# Nanobody substitutions against Stage V sporulation protein S

Target, Stage V sporulation protein S (possibly just one domain of it): MEVLKVSARSRSTAVAGAIAGVIREGNVAEVQAIGAGAVNQAVKAVAIARTYLEEDGIDIVCIPSFVEIDIDGQERTAVKLTVRRAS

Starting nanobody, numbered sequentially along the chain like the target: QVQLQESGGGLVMTGGSLRLSCAVSGRIDDNYVMAWFRQAPGKEREFVSGMLLAFDYTYSADSVKDRFTISRDKTKNTVYLQMNSLKPEDTAVYYCAAVELGPHTYKITEKDYKYWGQGTQVTVSS

Predicted complex (target, then binder):
């Protein structure tokens, strides 16, 4: 499993390339985002990665979930997108 | 190894502004958390403001969140603390600290920070 941390300033095409690379290697991509802007970029990246992987005949699924983060007493819920091959 | 050096402290009047810098030398990538802590005379060191570099996500203690802003200049390898509307209770030694965030690390407290600067004095006068 490869962890990809995404911000609101991440380029969705760059993240998509990283996701596609992980999937092509037969691994699972875990995309983590904090806040609405980062989640938007993460979801866009998954959609773009799907397009890249169609060219390889690879189909994917994306499963969203929450991760609780407690950094210096500041509690925050992050979104985690688990991306893997459809089987 | 990582070394941190704070600068920009000094004497400032109540209501004034000051910008602290934390110069980073050594290997820091986006997997780090950078934070500012402070210690007032006779008090325990406390968290002020921090940044999860990979997420470009900043956070601050409630007592300063409307007045202090942490930021980063990646090209200068420097983290800043902009302090506005300063009050006498902000008088303290301010420390820059850093720790590498593991892929599944979801909880960090002061004791987890591995790298610390020597501190810079901020004095806010009436």
């Amino acid at each position: 499993m490869e962890v990809l941390k995404v911000s609101a300033r991440s380029r969705s095409t760059a993240v998509a390339g990283a996701i596609a690379g992980v999937i092509r290697e037969g691994n699972v991509a875990e995309v983590q985002a904090i806040g609405a802007g980062a989640v938007n970029q993460a979801v866009k990246a998954v959609a773009i990665a799907r397009t890249y992987l169609e060219e390889d005949g690879i189909d994917i699924v994306c499963i969203p979930s929450f991760v609780e983060i407690d950094i210096d007493g500041q509690e925050r819920t992050a979104v985690k997108l688990t991306v893997r091959r459809a089987s | 190894q990582v070394q941190l050096q704070e600068s920009g402290g000094g004497l400032v009047m109540t209501g004034g502004s000051l910008r602290l810098s934390c110069a980073v030398s050594g290997r820091i990538d986006d997997n780090y958390v950078m934070a500012w802590f402070r210690q007032a005379p006779g008090k325990e060191r406390e968290f002020v403001s921090g940044m999860l570099l990979a997420f470009d996500y900043t956070y601050s203690a409630d007592s300063v969140k409307d007045r202090f802003t942490i930021s980063r200049d990646k090209t200068k390898n420097t983290v800043y603390l902009q302090m506005n509307s300063l009050k006498p209770e902000d008088t303290a030694v301010y420390y820059c600290a850093a720790v590498e965030l593991g892929p599944h690390t979801y909880k960090i407290t002061e004791k987890d920070y591995k790298y610390w600067g020597q501190g810079t004095q901020v004095t806010v006068s009436s």

All structures and effects below come from computer prediction rather than measurement, and real binding may differ.

## Step 1: D56S + Y57H + Y106S + Y113D

The short version for this set: likely much worse binding. In the starting nanobody, CDR2's D56 forms a salt bridge with target R9, and Y57 rests against target I34 and R76. In CDR3, Y106 and Y113 hydrogen-bond to target Q32 and D72. The variant has no reliable pose, plausibly because it gives up so much aromatic surface and a charge pair at once. The start remains the working design.

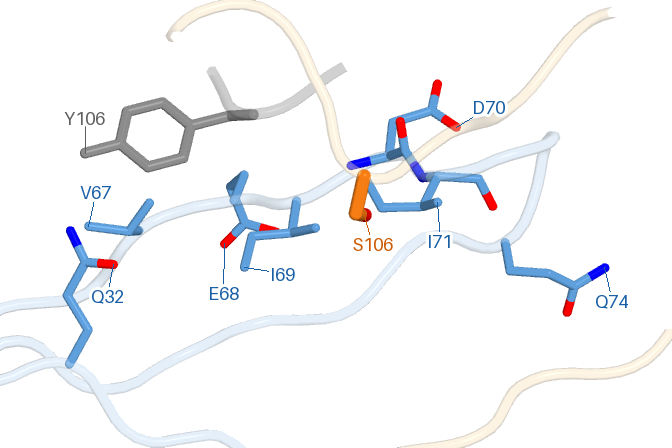
Y106S laid onto the earlier pose near target Q32, V67 and I69, with the old side chain gray, the new one orange and target residues blue. Dashes in these pictures mark polar contacts in a single prediction; only those that persist from model to model count as bonds in the text.

## Step 2: F55R + P103R

Swap in F55R + P103R and the nanobody is predicted to end up a far weaker binder. F55 normally nestles among target K5, Q32, A33 and I34, while P103 touches target V3. No convincing complex emerges. Both arginines would bring positive charge to a region that already holds target K5, a possible source of repulsion.

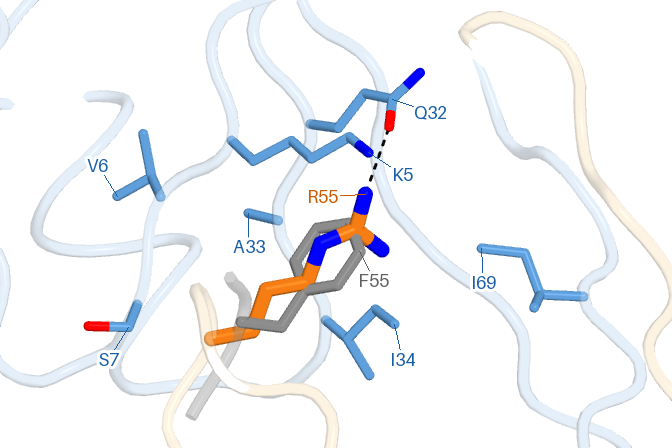
F55R with target K5, Q32, A33 and I34.

## Step 3: D56Y + Y113V

In the D56Y + Y113V variant, the modelled bond with the target is much weaker than in the working design. Tyrosine cannot reproduce D56's salt bridge to target R9, and valine has no hydroxyl to offer target D72. Either loss could matter, and the variant's placement is too uncertain to say more.

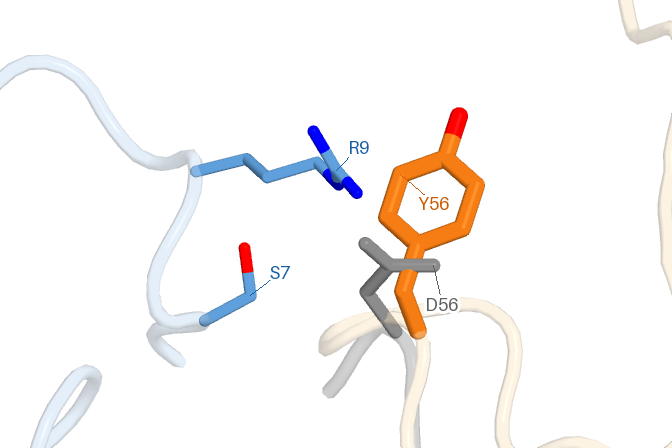
D56Y laid onto the earlier pose beside target S7 and R9.

## Step 4: A54K + Y106N

As a result of A54K + Y106N, predicted affinity is lost. K54 still touches target K5, as alanine did, but now puts like charges together. N106 keeps the backbone hydrogen bond to target D70 and the contact with I69, yet loses tyrosine's hold on Q32 and V67. That suggests backbone pairing does only part of this position's job, though the lysine may share the blame.

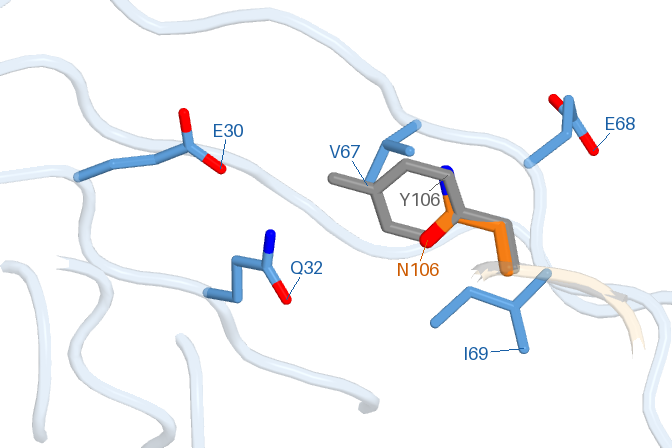
Y106N with target Q32, V67 and I69.

## Step 5: L52I + K107R

For binding to the target, L52I + K107R is expected to be about neutral. Isoleucine takes over leucine's hydrophobic contact with target I71. R107 stays against target D70 and adds a salt bridge, with no evident net benefit. Neither substitution is carried forward.

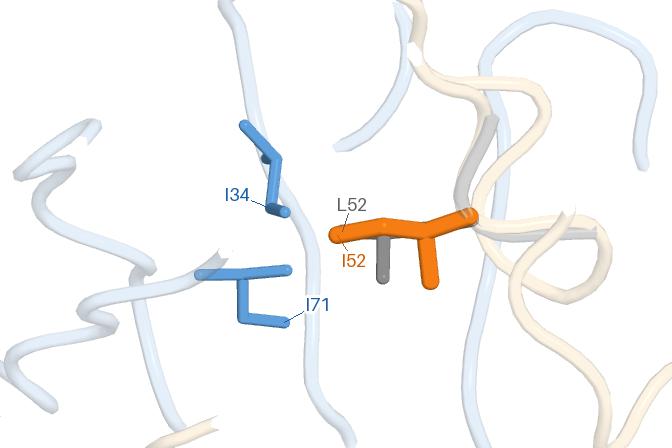
L52I with target I34 and I71.

## Step 6: D56E + T105S + Y106W + K114Y

The short version for these four: likely better binding. W106 gives up tyrosine's hydrogen bond to target Q32 but lies against Q32, V67 and I69, and keeps its backbone bond to D70. The nanobody's P103 now hydrogen-bonds to Q32 through its backbone, while leaving target V3. The longer E56 trades the salt bridge with target R9 for a hydrogen bond to S7, touching both residues.

Positions 105 and 114 make no lasting target contact before or after. A broader ring over a partly hydrophobic patch is an appealing explanation, but no substitution is isolated here. All four enter the working design.

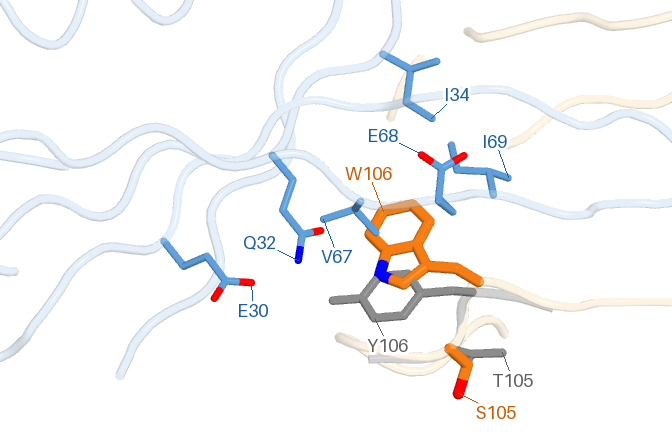
Y106W and T105S with target E30, Q32, V67 and I69.

## Step 7: L52F + F55E

Swap in L52F + F55E and the expected result is a far weaker binder, with no dependable pose. Glutamate might seem a good partner for target K5, but it removes the ring that also covers Q32, A33 and I34. Phenylalanine at 52 may meanwhile be too bulky beside target I71.

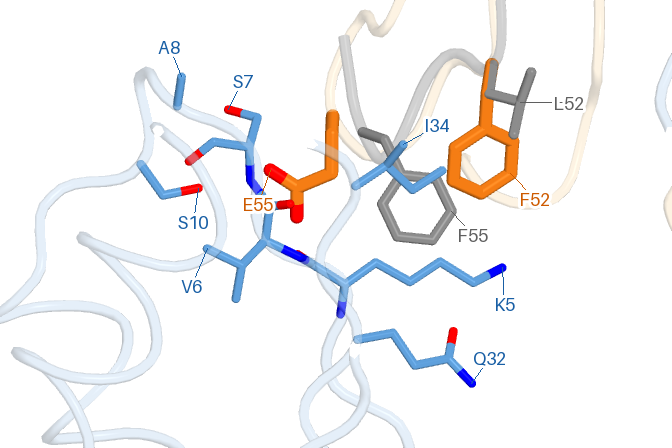
F55E and L52F laid onto the earlier pose near target K5, Q32 and I34.

## Step 8: L52F + Y57T + Y59N + Y113F

In this variant, predicted binding is far weaker than in the working design. There, Y57 hydrogen-bonds to target R76, Y113 bonds to target D72, and Y59 bonds to D72 while lying along I71 and Q74. All three tyrosines disappear as position 52 grows. The model cannot settle on a complex, so the individual costs stay unknown.

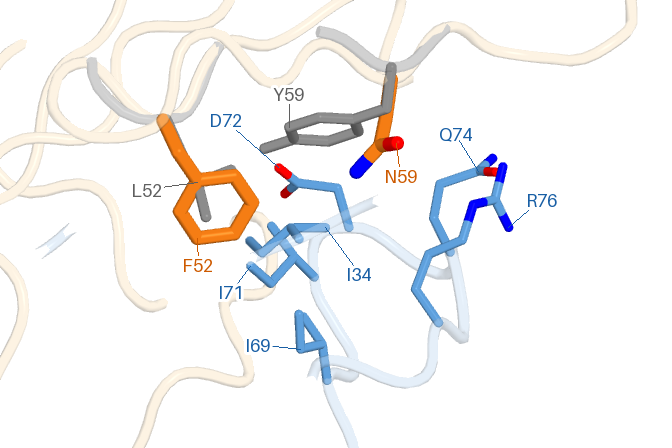
Y59N and L52F laid onto the earlier pose near target I71, D72 and Q74.

## Step 9: F55W + Y57Q + I108Y + E110R

As a result of these four substitutions, much of the computed affinity is lost, and no trustworthy pose remains. I108 normally touches target I71 while its backbone pairs with D70 and D72, whereas E110 only grazes D72. Larger rings at 55 and 108 could crowd the interface, and glutamine removes Y57's ring from target I34 and R76.

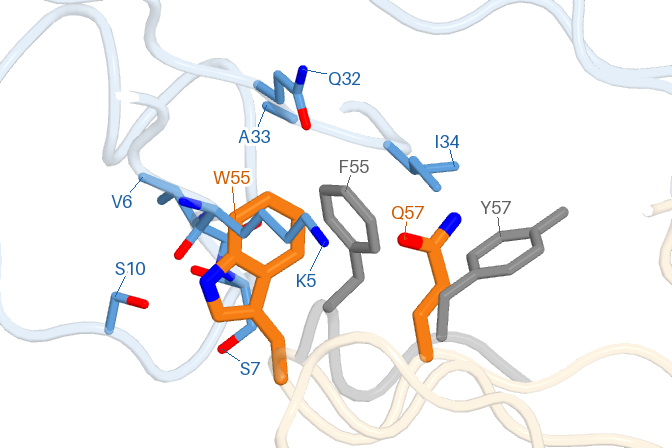
F55W and Y57Q laid onto the earlier pose near target K5, Q32 and I34.

## Step 10: Y59N + T109S

For binding, Y59N + T109S is predicted to be strongly detrimental, leaving the nanobody without a clear placement. T109 only brushes target D72, and serine is a mild change, so suspicion falls on position 59. Asparagine can hydrogen-bond, but is probably too short to span target I71, D72 and Q74 as tyrosine does.

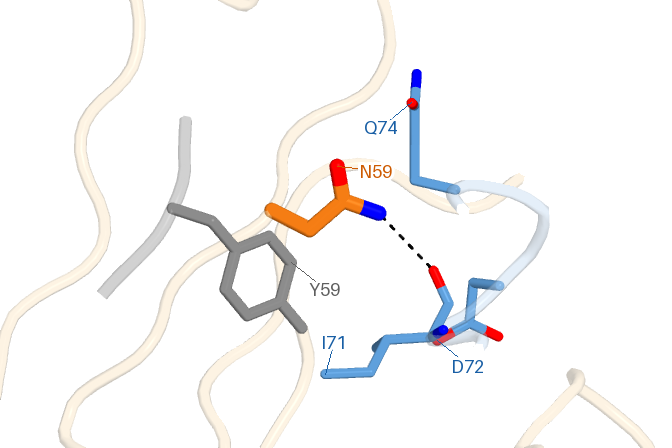
Y59N with target I71, D72 and Q74.

## Step 11: L52S + Y57R

The short version for L52S + Y57R: likely much worse binding. Serine withdraws hydrophobic surface from target I71, and arginine puts a positive charge where tyrosine met target R76. Both look unfavorable, although the prediction offers no firm geometry to check.

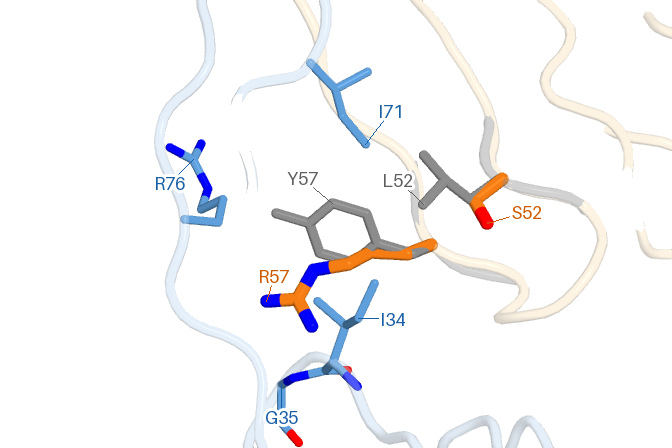
Y57R and L52S laid onto the earlier pose near target I34, I71 and R76.

## Step 12: A35G + Y57F + Y59V + I108Y

Swap in this set and the nanobody ends up a weaker binder in the model, docked differently. F57 now meets target G21 and V22, V59 meets E25, and Y108 skims R24 and E25. G35, in CDR1, loses alanine's faint contact with target D72. Removing the hydroxyls that bonded to target R76 and D72 may help unseat the original pose.

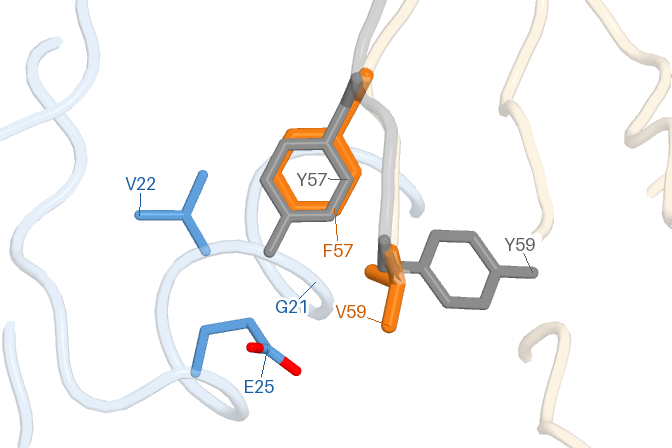
Y57F and Y59V with target G21, V22 and E25, the old binder laid onto the new pose.

## Step 13: W106Y + Y113A

In the W106Y + Y113A variant, the predicted bond is much weaker, and the pose shifts. Y106 lands against the target's A20, R24 and Y52, hydrogen-bonding to the target's R24 and D56. A113 has no stable contact. Since tyrosine at 106 suited the original site in the starting design, losing Y113's grip on target D72 is the likelier cause.

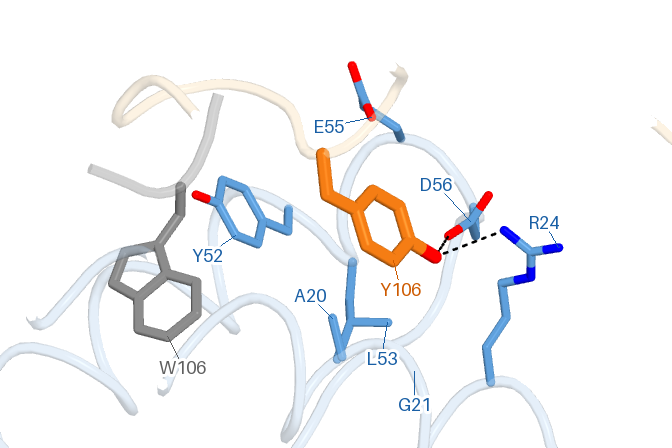
W106Y with target A20, R24, Y52 and D56, the old binder laid onto the new pose.

## Step 14: V33A + L53F

As a result of V33A + L53F, predicted affinity is gained. Neither position, in CDR1 and CDR2 respectively, holds a steady target contact before or after. Elsewhere, E56 gains a salt bridge to target R9 and P103 returns to target V3, while the nanobody's N31 loses a hydrogen bond to target K5. The pair may adjust how the loops sit, but direct contacts don't explain the gain. Both join the working design.

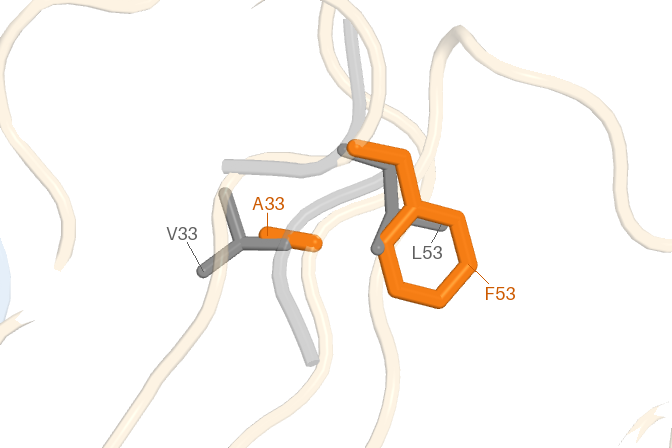
V33A and L53F, with no target residue close enough to draw.

## Step 15: Y57F + L101I + W106Y + K107R

For binding, this combination is expected to be detrimental. F57 still touches target I34 and R76 but cannot hydrogen-bond to R76. Y106 recovers its bond to target Q32 and keeps V67, I69 and D70, using a smaller ring. I101 picks up a marginal contact with target K5, and position 107 stays at the fringe of D70. The missing hydroxyl at 57 and the reduced surface at 106 are both plausible costs.

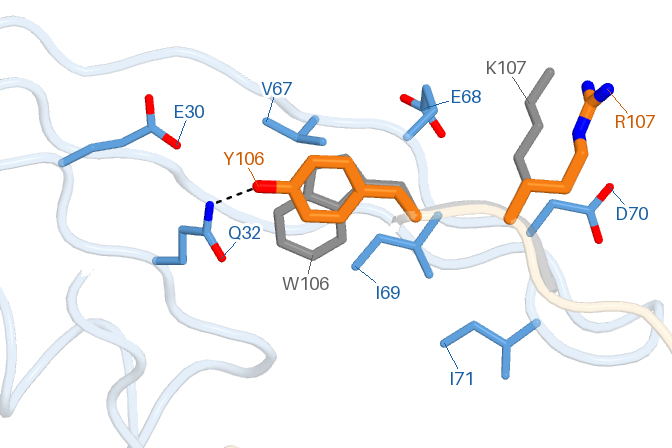
W106Y and K107R with target Q32, V67, I69 and D70.

## Step 16: Y59R + S105T

The short version for Y59R + S105T: likely far worse binding, with no credible pose. S105T merely restores a starting residue that had no steady target contact, which points to Y59R. Arginine could in principle pair with target D72, but charge apparently cannot replace tyrosine's fit along I71, D72 and Q74.

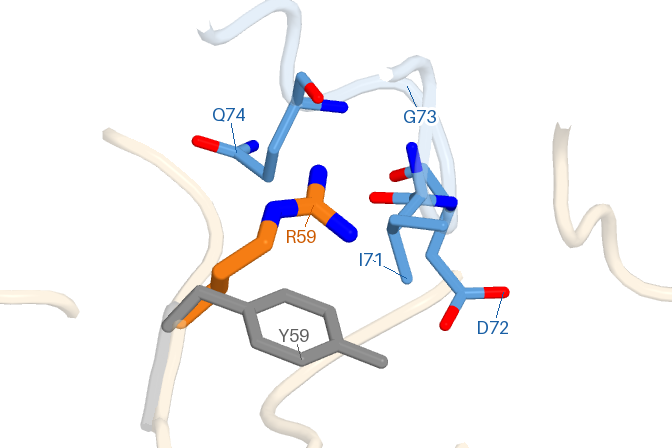
Y59R laid onto the earlier pose beside target I71, D72 and Q74.

## Step 17: G102D + W106E

Swap in G102D + W106E and the prediction is a far weaker binder. Position 102 remains only loosely near target K5. E106 keeps V67 and the backbone bond to D70 but loses target Q32 and I69. The nanobody's K107 gains contact with D70, while Y59 leaves target Q74, and P103 and H104 lose their hydrogen bonds to target Q32 and E30. An acid probably suits this hydrophobic patch poorly, and replacing glycine may also strain CDR3.

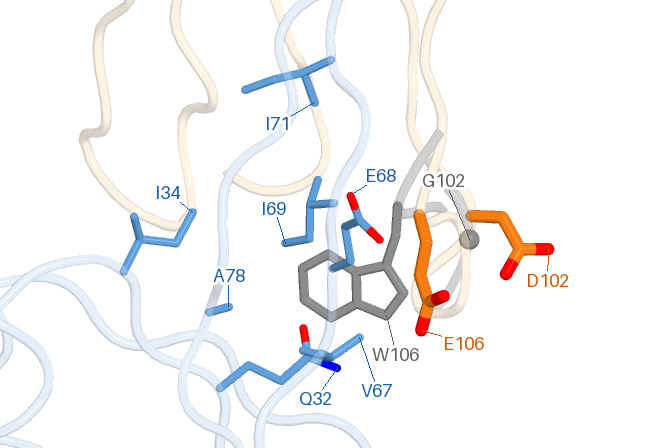
W106E and G102D with target Q32, V67, E68 and I69.

## What the target asks of a binder

The best design comes from step 14 and carries V33A + L53F + D56E + T105S + Y106W + K114Y. It is predicted to bind far better than the start, with moderate confidence in the interface.

Final sequence: QVQLQESGGGLVMTGGSLRLSCAVSGRIDDNYAMAWFRQAPGKEREFVSGMLFAFEYTYSADSVKDRFTISRDKTKNTVYLQMNSLKPEDTAVYYCAAVELGPHSWKITEKDYYYWGQGTQVTVSS

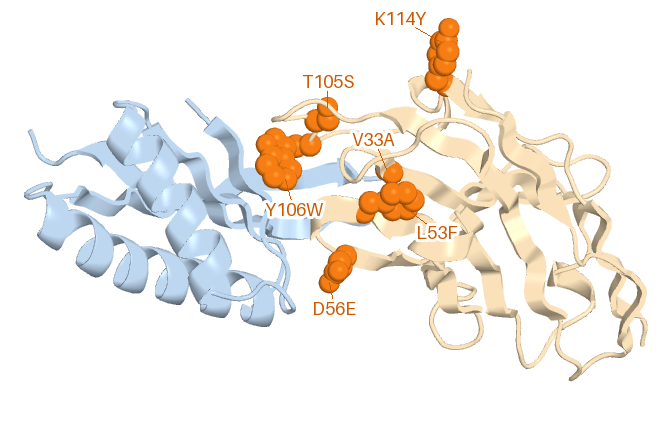
The final complex, with the target pale blue, the binder pale orange and side chains that differ from the start as orange spheres.

The predictions favor a binder that grips the target's 67–72 stretch through both backbone and side chains. The backbones of W106 and I108 pair with target D70 and D72, and a large aromatic at 106 covers target Q32, V67 and I69. Leucine or isoleucine at 52 suits target I71. Tyrosines at 59 and 113 hydrogen-bond to target D72, which framework F47 also touches.

Nearby, the favored arrangement has phenylalanine at 55 against target K5 and I34, an acid at 56 facing R9, and tyrosine at 57 bonding to R76. The nanobody's A54, P103 and H104 meet target K5, V3 and E30, respectively. A33 and F53 are worth keeping as a pair despite making no steady contact.

The predictions discourage replacing the interface aromatics with small or charged residues, removing the tyrosine hydroxyls, enlarging 52 or 108, and adding positive charge near target K5 or R76. Because every step combines substitutions, these preferences for individual positions remain inferences.